A histidine sits partway along an exposed strand of this target, a phage late control D family protein from Selenomonadaceae, or possibly one domain of it. Our starting design, a 78-residue minibinder, lays its own fourth strand alongside and rests a phenylalanine from its second helix against that histidine.

The target: VKKNRTWDNISIWKCADDIAKENGIACEWYCTDNPNLDHVEQSDESDLEFLRKVVKDAGFCLKIATDKIIIFDEESQEKEKETFTFSRPGAEKEDNQEENEQEKIEKFLSYKAVAKTRDTYKACHVKYKKGKEKKVIEATFTAPDKTDGKTLEINEQVENVAEAERLARKKLREKNKDEVTASFTLYGDLNFSAGLLVKLENFGKFDGKYIITKANHKLGGGYTTSLDLRRCLNGY

The starting binder: QLRFYVRFKKLSPPQRKELLKFIKYFGLSFSPDGFVKFPPNITFTTTLDDDDEEYFFNSKFFDMLKALAKEGLLKIIQ

Folding the sequences together gives this model.
């Protein structure tokens, strides 16, 4: 059902929660902040189309379950406990490696891991020159886990320093989150879906905590599960 | 041809309604005996961000299958 309505001076959480209540479902919120919406319009779009737009513009993710909507950011999801441990086939057990309680998987149809060496940054600087008055709004966000590197420069419209800070953090994450990625193809397994966390061990420099960004289940000629992973960031 | 078996008589009315919705949406074959057949070479994808209708329905469908399997109400049969 398409609607036309206006929202003024309302946080994203409250906007989403109000819409969820109108539809008789719950709204779960797992975000690091709750931006205010000064003015936003639902214009000839369904509630779902509208929420998806608003949530995405804020840099959040939207998931819908049977009786609820779930709004989260990637940082918050990356802090969740690993559900699985992937270990390289045939690797010798390393000294002092702790036993873990997660399901351990050592058999894969194929796997690949890649680290990129370009287009990652230590910091992001946002600068906006407002009007002819030469008033400058700017902010810098620096990755807590990097000691050196280049600064990403962004010239986009922001209304205040807080917006500039938020944009700087968002843009830096967008540039750095795909620094280390991996893909795995497994025998089909319903337990895999995007958003779950995986520990990689015995993969050398690629060891660490990963989030499943994509899970593709191929059915019909057999059953396989293909996963795209990226290594989780720290602090942003 | 890949199928899944569903304990249809043990589903709650909301579970049954939701399953039938996805069977209709994806054009799956349904038998009253509880077997659902997939078309050849069908895929289902989930992502972190469900940003179109196909990914949205795939995500909900897969979550439902997983939940039913955990409850012992569904099993994939090849």
């Amino acid at each position: 059902v398409k609607k036309n309505r206006t929202w003024d001076n309302i946080s994203i959480w409250k906007c989403a929660d109000d819409i969820a209540k109108e539809n008789g479902i719950a709204c779960e919120w797992y975000c690091t902040d709750n931006p205010n919406l000064d003015h936003v319009e639902q214009s000839d779009e369904s509630d779902l189309e509208f929420l998806r737009k608003v949530v995405k513009d804020a840099g959040f993710c939207l998931k819908i379950a049977t009786d609820k909507i779930i709004i989260f950011d990637e940082e918050s999801q990356e802090k969740e406990k690993e559900t699985f441990t992937f270990s390289r086939p045939g690797a010798e057990k390393e000294d002092n490696q702790e036993e873990n309680e997660q399901e351990k998987i050592e058999k894969f149809l194929s796997y690949k891991a890649v680290a990129k060496t370009r287009d990652t940054y230590k910091a992001c600087h946002v600068k906006y020159k407002k009007g002819k008055e030469k008033k400058v709004i700017e902010a810098t966000f620096t990755a807590p886990d990097k000691t050196d590197g280049k600064t990403l420069e962004i010239n986009e419209q922001v209304e205040n320093v807080a917006e500039a800070e938020r944009l700087a953090r968002k843009k830096l994450r967008e540039k750095n989150k795909d620094e280390v990625t991996a893909s795995f193809t497994l025998y089909g397994d319903l337990n895999f879906s995007a958003g779950l966390l995986v520990k990689l061990e015995n993969f050398g420099k690629f060891d660490g905590k990963y989030i499943i960004t994509k899970a593709n289940h191929k059915l019909g000629g057999g059953y396989t599960t293909s996963l795209d992973l990226r290594r989780c960031l720290n602090g942003y | 041809q890949l199928r899944f078996y569903v304990r249809f008589k043990k589903l709650s009315p909301p579970q049954r309604k939701e399953l039938l919705k996805f069977i209709k949406y994806f054009g799956l074959s349904f038998s009253p005996d509880g077997f659902v057949k997939f078309p050849p070479n069908i895929t289902f994808t989930t992502t972190l961000d469900d940003d179109d209708e196909e990914y949205f329905f795939n995500s909900k469908f897969f979550d439902m299958l997983k939940a039913l399997a955990k409850e012992g109400l569904l099993k994939i049969i090849q």

All structures here are computed, as is every verdict on whether an edit strengthens, weakens or preserves binding; nothing is measured. Each variant is built on and compared with the parent, the best design up to that point.

## Gln1Asn

The Gln1Asn variant brings no gain and no loss in predicted binding. The binder's first residue grazes the target's Gly220 as glutamine and Gly221 as asparagine, so the shorter amide has little to lose. Elsewhere, binder Asp51 gives up its salt bridge to target Lys56 at no evident cost. The parent stays.

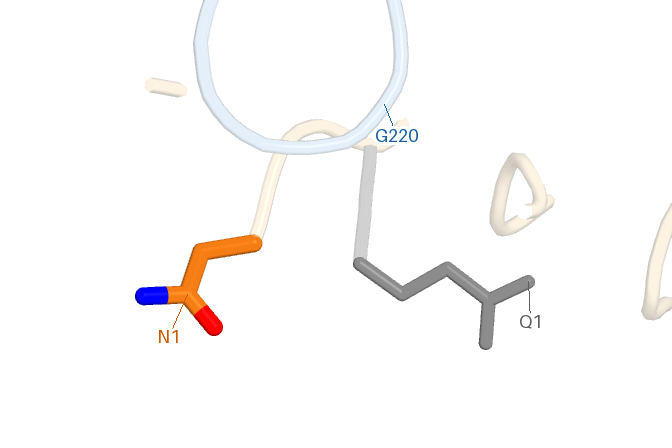
Gln1Asn beside target Gly220, with the old side chain gray, the new one orange and the target's residues blue. Each close-up shows one of several predicted models, with close polar atoms joined by dashes; the text counts only contacts that most of the models share.

## Leu48Glu

With Leu48Glu applied, binding is predicted to be roughly maintained. Binder Leu48, in the loop after the fourth strand, lies against the target's Ile211 and Thr213 and makes a backbone hydrogen bond with the latter. Glutamate still touches Thr213, but loses that bond and the Ile211 contact. It forms a salt bridge with target Arg230 while coming close to the like-charged Glu74.

Binder Asp50 and Leu65 also pick up contacts, with target Ile64 and Leu190 respectively. Gains and losses plausibly cancel, and the edit is not kept.

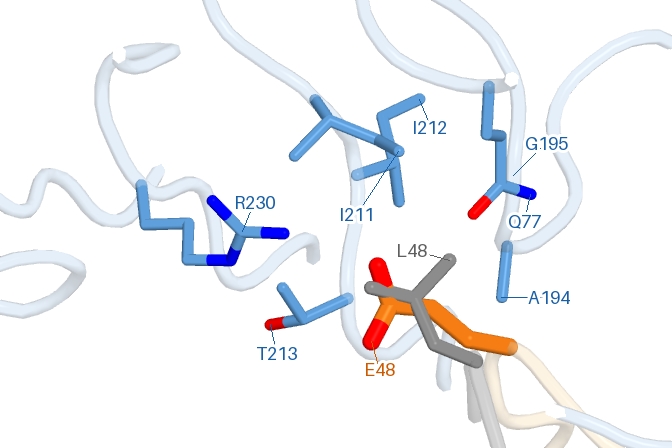
Leu48Glu among target residues including Ile211, Thr213 and Arg230.

## Asn41Ile

The change is Asn41Ile, and the modelled hold on the target is looser. Binder Asn41 sits in the loop entering the fourth strand, only brushing target Leu219 and Gly220. The isoleucine variant cannot be placed reliably, so there are no new contacts to read. A branched, hydrophobic residue may suit this loop's shape less well than a small polar one. We keep asparagine.

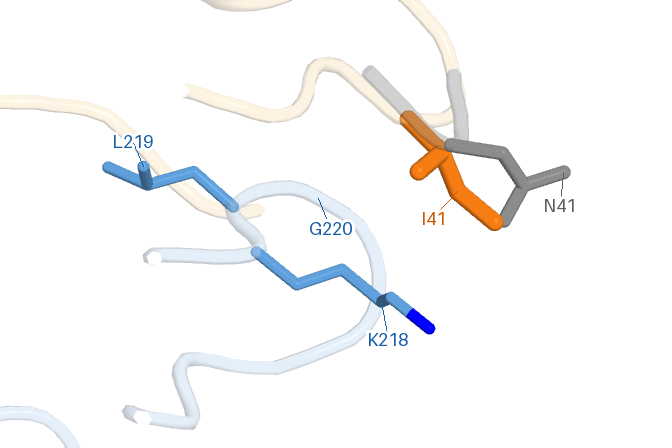
Asn41Ile near target Lys218, Leu219 and Gly220.

## Asp50Pro

The Asp50Pro variant is one to drop, with weaker predicted binding. In the binder's loop, Asp50 lies against target Lys63 and forms a salt bridge with it. Proline preserves the backbone hydrogen bond to target Arg52 but loses Lys63, as does the backbone of binder Thr47. Removing the lysine's charged partner is a likely cause, and proline's rigid ring may add to the trouble.

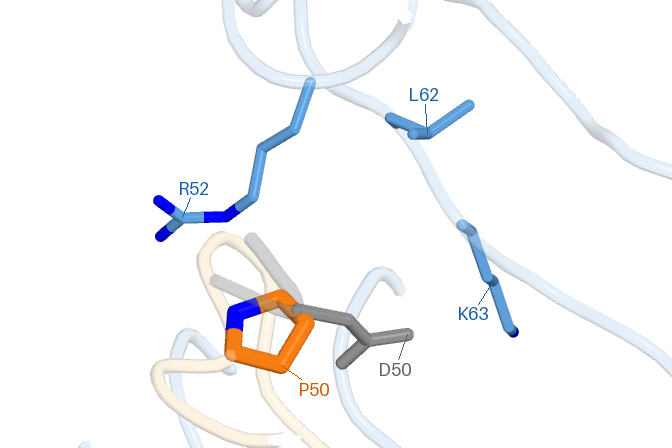
Asp50Pro with target Arg52, Leu62 and Lys63.

## Leu48Trp

With Leu48Trp applied, binding is expected to fall. Leucine fits against target Ile211 and Thr213, whereas the tryptophan variant finds no dependable placement. Contacts therefore cannot explain the result, though a large, rigid indole may be too much for this spot. The parent is unchanged.

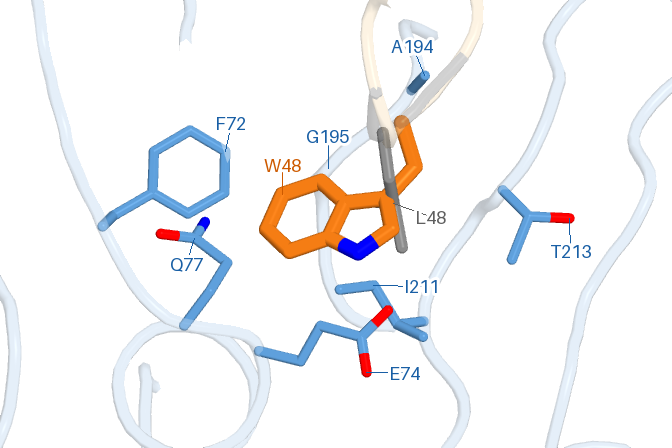
Leu48Trp among target residues including Phe72, Ile211 and Thr213.

## Ala69Pro

Changing Ala69 to proline makes the predicted hold far looser. This alanine, in the binder's second helix, makes only glancing contact with target Leu190, and the variant yields no trustworthy complex. Proline lacks the backbone NH that a helix uses for hydrogen bonding, so the damage is probably to the binder's own structure. The edit is discarded.

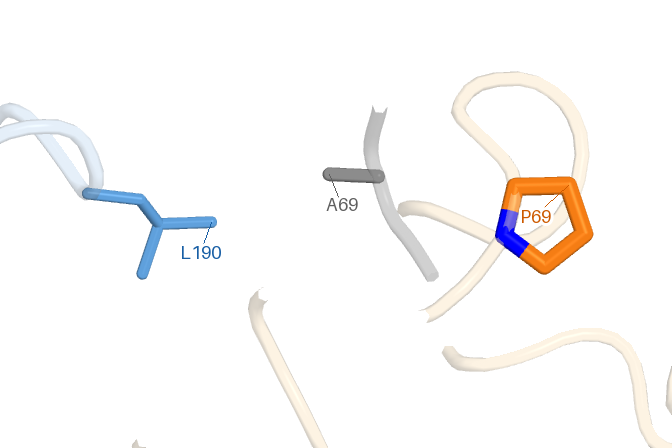
Ala69Pro near target Leu190, with the variant laid onto the parent's pose.

## Phe56Ser

The Phe56Ser variant is a keeper, predicted to bind better. Phe56, in the binder's second helix, rests against the target's own Leu48 and Ile64. Serine gives up the leucine, stays in touch with Ile64 and hydrogen-bonds to target Arg52.

Other binder residues make new contacts too: Thr46 with target Ser193, Asp50 with the Ile64 backbone, and Lys60 with Ala65. A small polar side chain seems to suit the neighboring arginine and may let the binder settle closer. This becomes the parent.

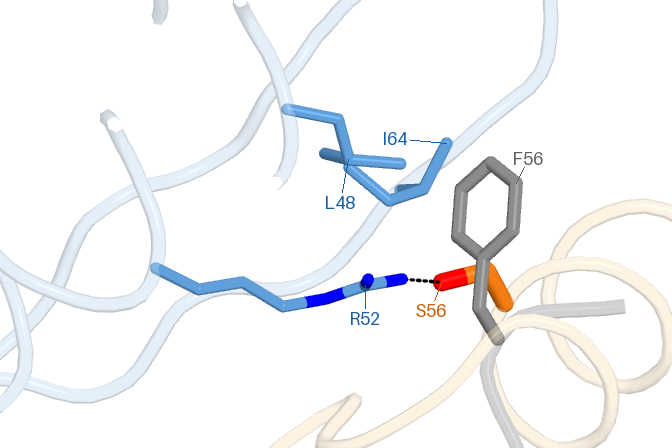
Phe56Ser with the target's Leu48, Arg52 and Ile64.

## Leu48Arg

With Leu48Arg applied, predicted binding drops sharply. Arginine retains the leucine's contacts with target Ile211 and Thr213, reaches Gln77 and forms a salt bridge with Glu74. However, it also brings positive charge near target Lys177 and Arg230. Meanwhile binder Thr46 leaves target Ser193, and Asp49 and Ser56 lose their hydrogen bonds to target Leu62 and Arg52.

Repulsion and a disturbed fit seem to outweigh the salt bridge. That would also square with the opposite charge, glutamate, being tolerated. Leucine stays.

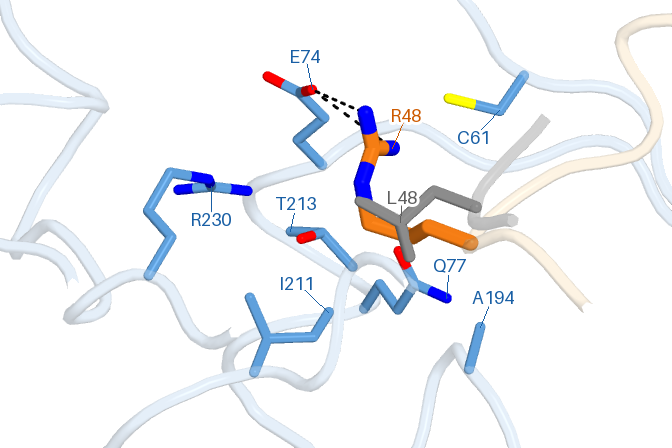
Leu48Arg among target residues including Glu74, Ile211, Thr213 and Arg230.

## Ile42Tyr

Swap Ile42 for tyrosine and the computed hold loosens. In the binder's fourth strand, isoleucine meets target Leu219 through both its backbone and its side chain. Tyrosine keeps the backbone bond and adds one to Gly220, but no longer nestles against the leucine.

The surroundings shuffle: backbone bonding to Leu219 appears at binder Leu2 and disappears at Asn41, while Phe44 gains contact with target His217 and Thr46 loses Ser193. The lost hydrophobic fit may be what counts, and the edit is dropped.

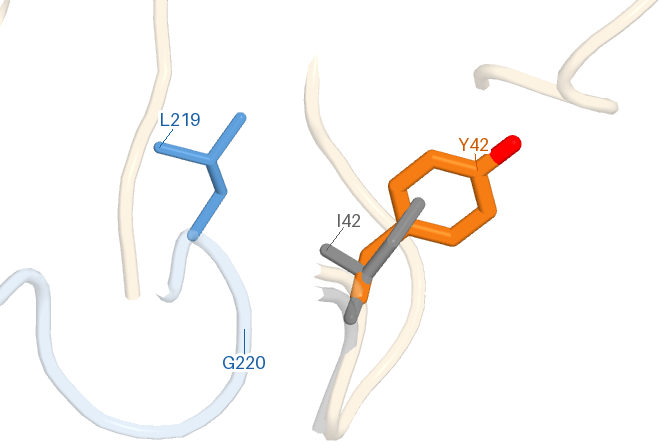
Ile42Tyr beside target Leu219 and Gly220.

## Lys75Glu

The Lys75Glu variant earns its place with stronger predicted binding. Neither residue at this position in the binder's fifth strand makes lasting contact with the target, yet the interface rearranges. Binder Phe4 now lies against target Leu219 and Tyr223, and Phe44 against Leu190. Binder Leu2 lets go of Tyr223, and Phe38 and Asn41 let go of Leu219.

The contacts do not show how reversing a charge achieves this; it could act through the binder's fold or longer-range electrostatics. Glu75 joins Ser56 in the parent.

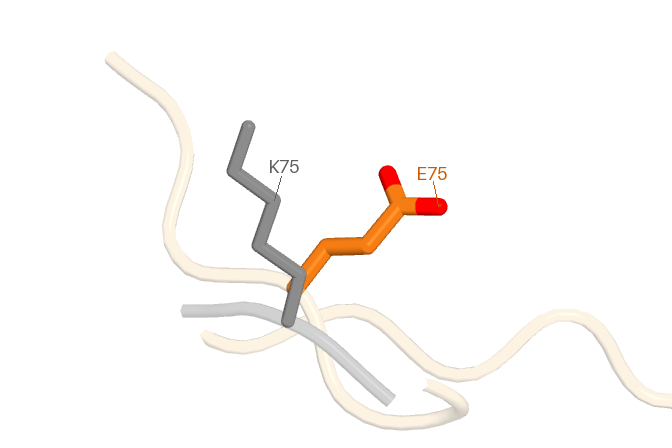
Lys75Glu, with the old binder laid onto the new pose and no target residue close enough to be drawn.

## Leu2Val

With Leu2Val applied, binding is predicted to improve. Near the binder's N-terminus, leucine touches target Gly222. Valine keeps that contact and adds the adjacent Tyr223. Its shorter, branched side chain presumably tucks in more neatly where the target's glycine-rich loop ends. Val2 is carried forward.

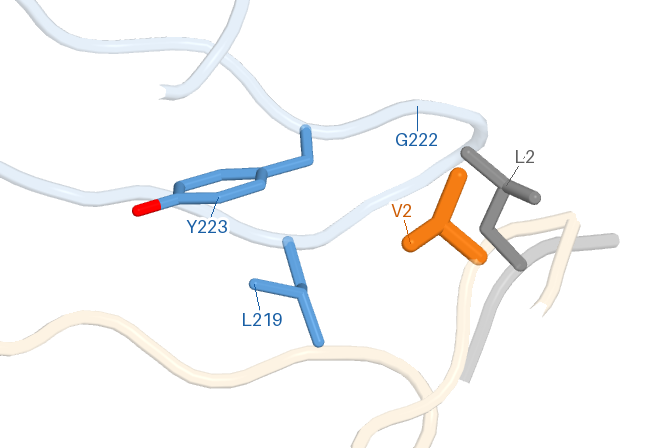
Leu2Val with target Leu219, Gly222 and Tyr223.

## Phe44Leu

The change here is Phe44Leu, and the modelled hold is much looser. From the binder's fourth strand, Phe44 presses against target Leu190 and His217. Leucine keeps the backbone bond to His217, but its side chain abandons both for Leu219.

Binder Phe4 also loses target Leu219 and Tyr223, and Ser59 its hydrogen bond to Lys63. New contacts from binder Phe38, Thr47 and Ile76 do not make up for this. The broad aromatic ring appears to organize this hydrophobic patch, and we retain it.

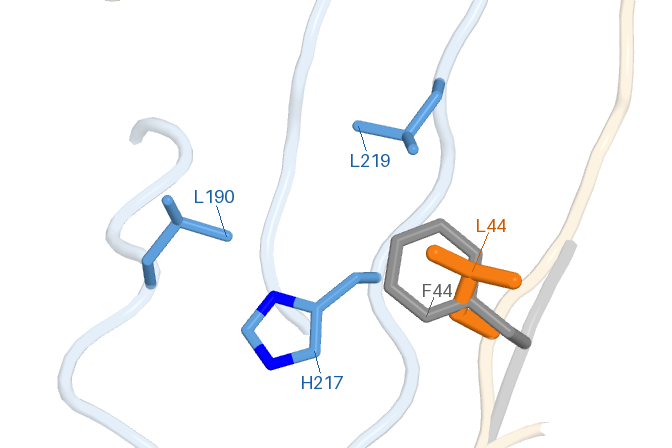
Phe44Leu with target Leu190, His217 and Leu219.

## Asp52Ser

The Asp52Ser variant is rejected, as it is predicted to bind far worse. Binder Asp52, in the loop before the second helix, hydrogen-bonds through its backbone to target Arg52. Serine merely skims that arginine and Ile64.

Farther off, binder Phe4 loses target Leu219 and Tyr223 and Phe44 loses Leu190, while Phe38, Asn41 and Ile76 make contacts there instead. Since the lost local bond came from the backbone, the aspartate may work by shaping the loop or by supplying negative charge near the arginine.

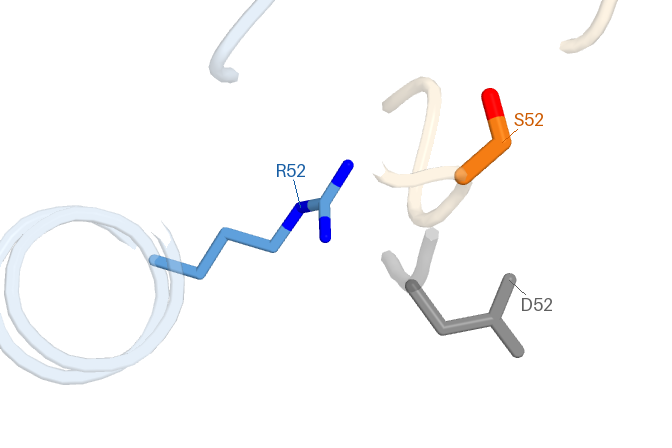
Asp52Ser beside the target's Arg52.

## Thr46Asp

With Thr46Asp applied, binding is expected to strengthen. Thr46, in the binder's fourth strand, touches target Ser193 and hydrogen-bonds to the backbones of Ala194 and Ala215. Aspartate preserves those bonds and trades the Ser193 contact for a salt bridge with target Lys63.

Binder Asp63 also engages target Ala65 and Thr66, although binder Glu53 moves near the like-charged target Glu49. Pairing the lysine without sacrificing the strand's hydrogen bonds is the likely benefit. Asp46 goes into the parent.

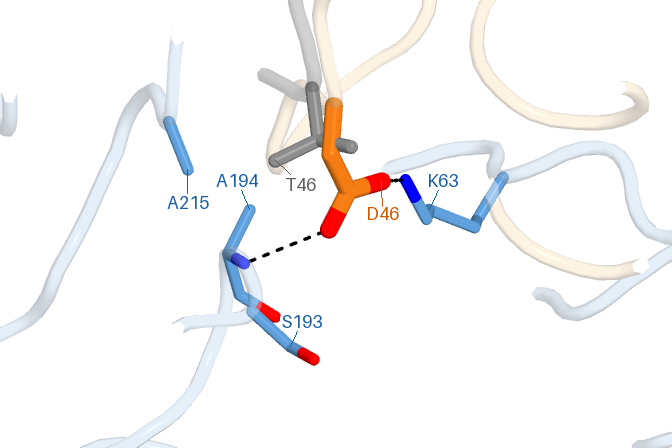
Thr46Asp with target Lys63, Ser193, Ala194 and Ala215.

## Asn41Asp

Changing Asn41 to aspartate leaves the predicted hold neither tighter nor looser. The binder's asparagine brushes target Leu219 and Gly220, and aspartate brushes only Leu219. The two side chains are nearly the same shape, so this result and the earlier isoleucine suggest a loop that prefers a small polar residue, charged or not. The parent stands.

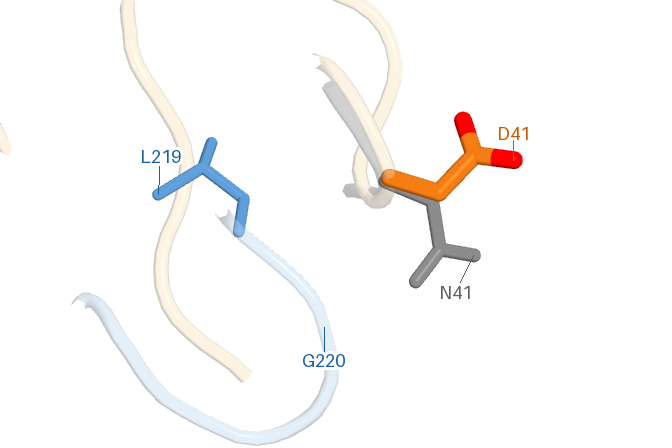
Asn41Asp near target Leu219 and Gly220.

## Leu48Thr

The Leu48Thr variant is set aside, with much weaker predicted binding. In this parent, binder Leu48 sits among target Phe72, Ala194, Ile211 and Thr213. Threonine keeps Ala194 and Thr213, backbone bond included, but loses Phe72 and Ile211. Binder Phe4 and Phe44 also slip off target Tyr223 and Leu190, while Phe38, Asn41 and Thr43 gain contacts around Lys218 and Leu219.

Threonine seems too short to fill the pocket, and unlike glutamate it offers no salt bridge in return.

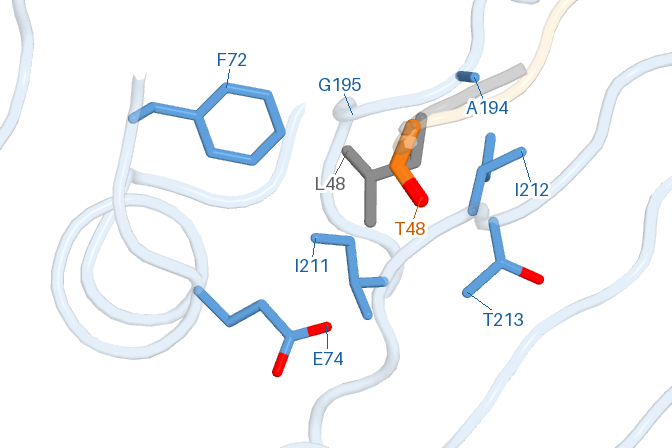
Leu48Thr among target residues including Phe72, Ala194, Ile211 and Thr213.

## Phe62Tyr

With Phe62Tyr applied, computed binding stays about the same. Phe62, in the binder's second helix, lies against target Leu190, Ser193 and His217. Tyrosine keeps all of these and adds hydrogen bonds to Ser193 and the Leu190 backbone. Those bonds may only repay the cost of taking a hydroxyl out of water. The edit is not adopted.

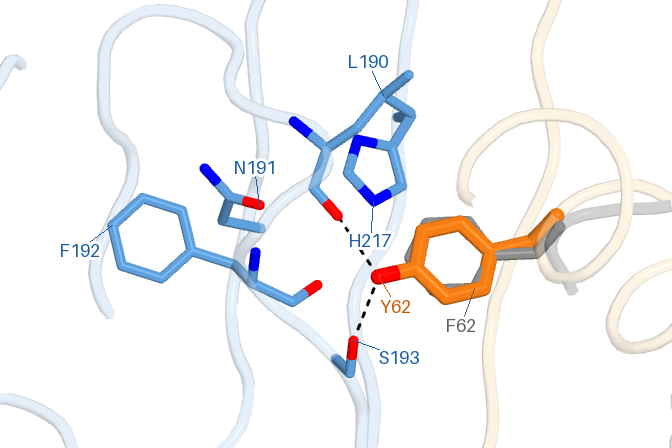
Phe62Tyr among target residues including Leu190, Ser193 and His217.

## What this target wants

The best design carries Leu2Val + Thr46Asp + Phe56Ser + Lys75Glu. It is predicted to bind far better than the start, and its interface is modelled with confidence.

Its sequence: QVRFYVRFKKLSPPQRKELLKFIKYFGLSFSPDGFVKFPPNITFTDTLDDDDEEYSFNSKFFDMLKALAKEGLLEIIQ

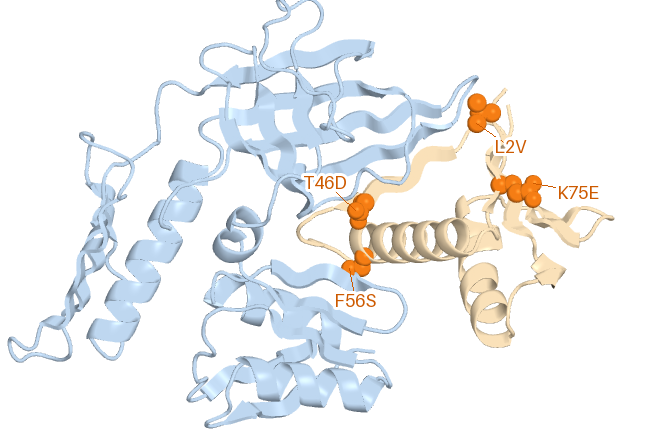
The whole final complex, with the target pale blue, the binder pale orange and the side chains that differ from the start as orange spheres.

The predictions favor a binder whose residues 42 to 48 pair, backbone to backbone, with the target strand from Thr213 to Leu219. Well-fitted hydrophobic side chains support that pairing. On the binder, these are Ile42 against target Leu219, Phe44 and a phenylalanine or tyrosine at 62 against Leu190 and His217, and Val2 and Phe4 by Tyr223. Binder position 48 is best left as leucine beside target Phe72 and Ile211, with glutamate the only tolerated substitute among those tried.

Around the target's Arg52, Lys56 and Lys63, the models prefer acidic and small polar residues: binder Asp46, Asp50, Asp52 and Ser56. They also favor glutamate at binder position 75, away from the interface, for reasons the contacts leave open.

They disfavor proline at binder positions 50 and 69, isoleucine at 41, tyrosine at 42, leucine at 44, serine at 52, and tryptophan, arginine or threonine at 48. A new hydrogen bond or salt bridge is not enough by itself, and seems most useful when the fit around it survives.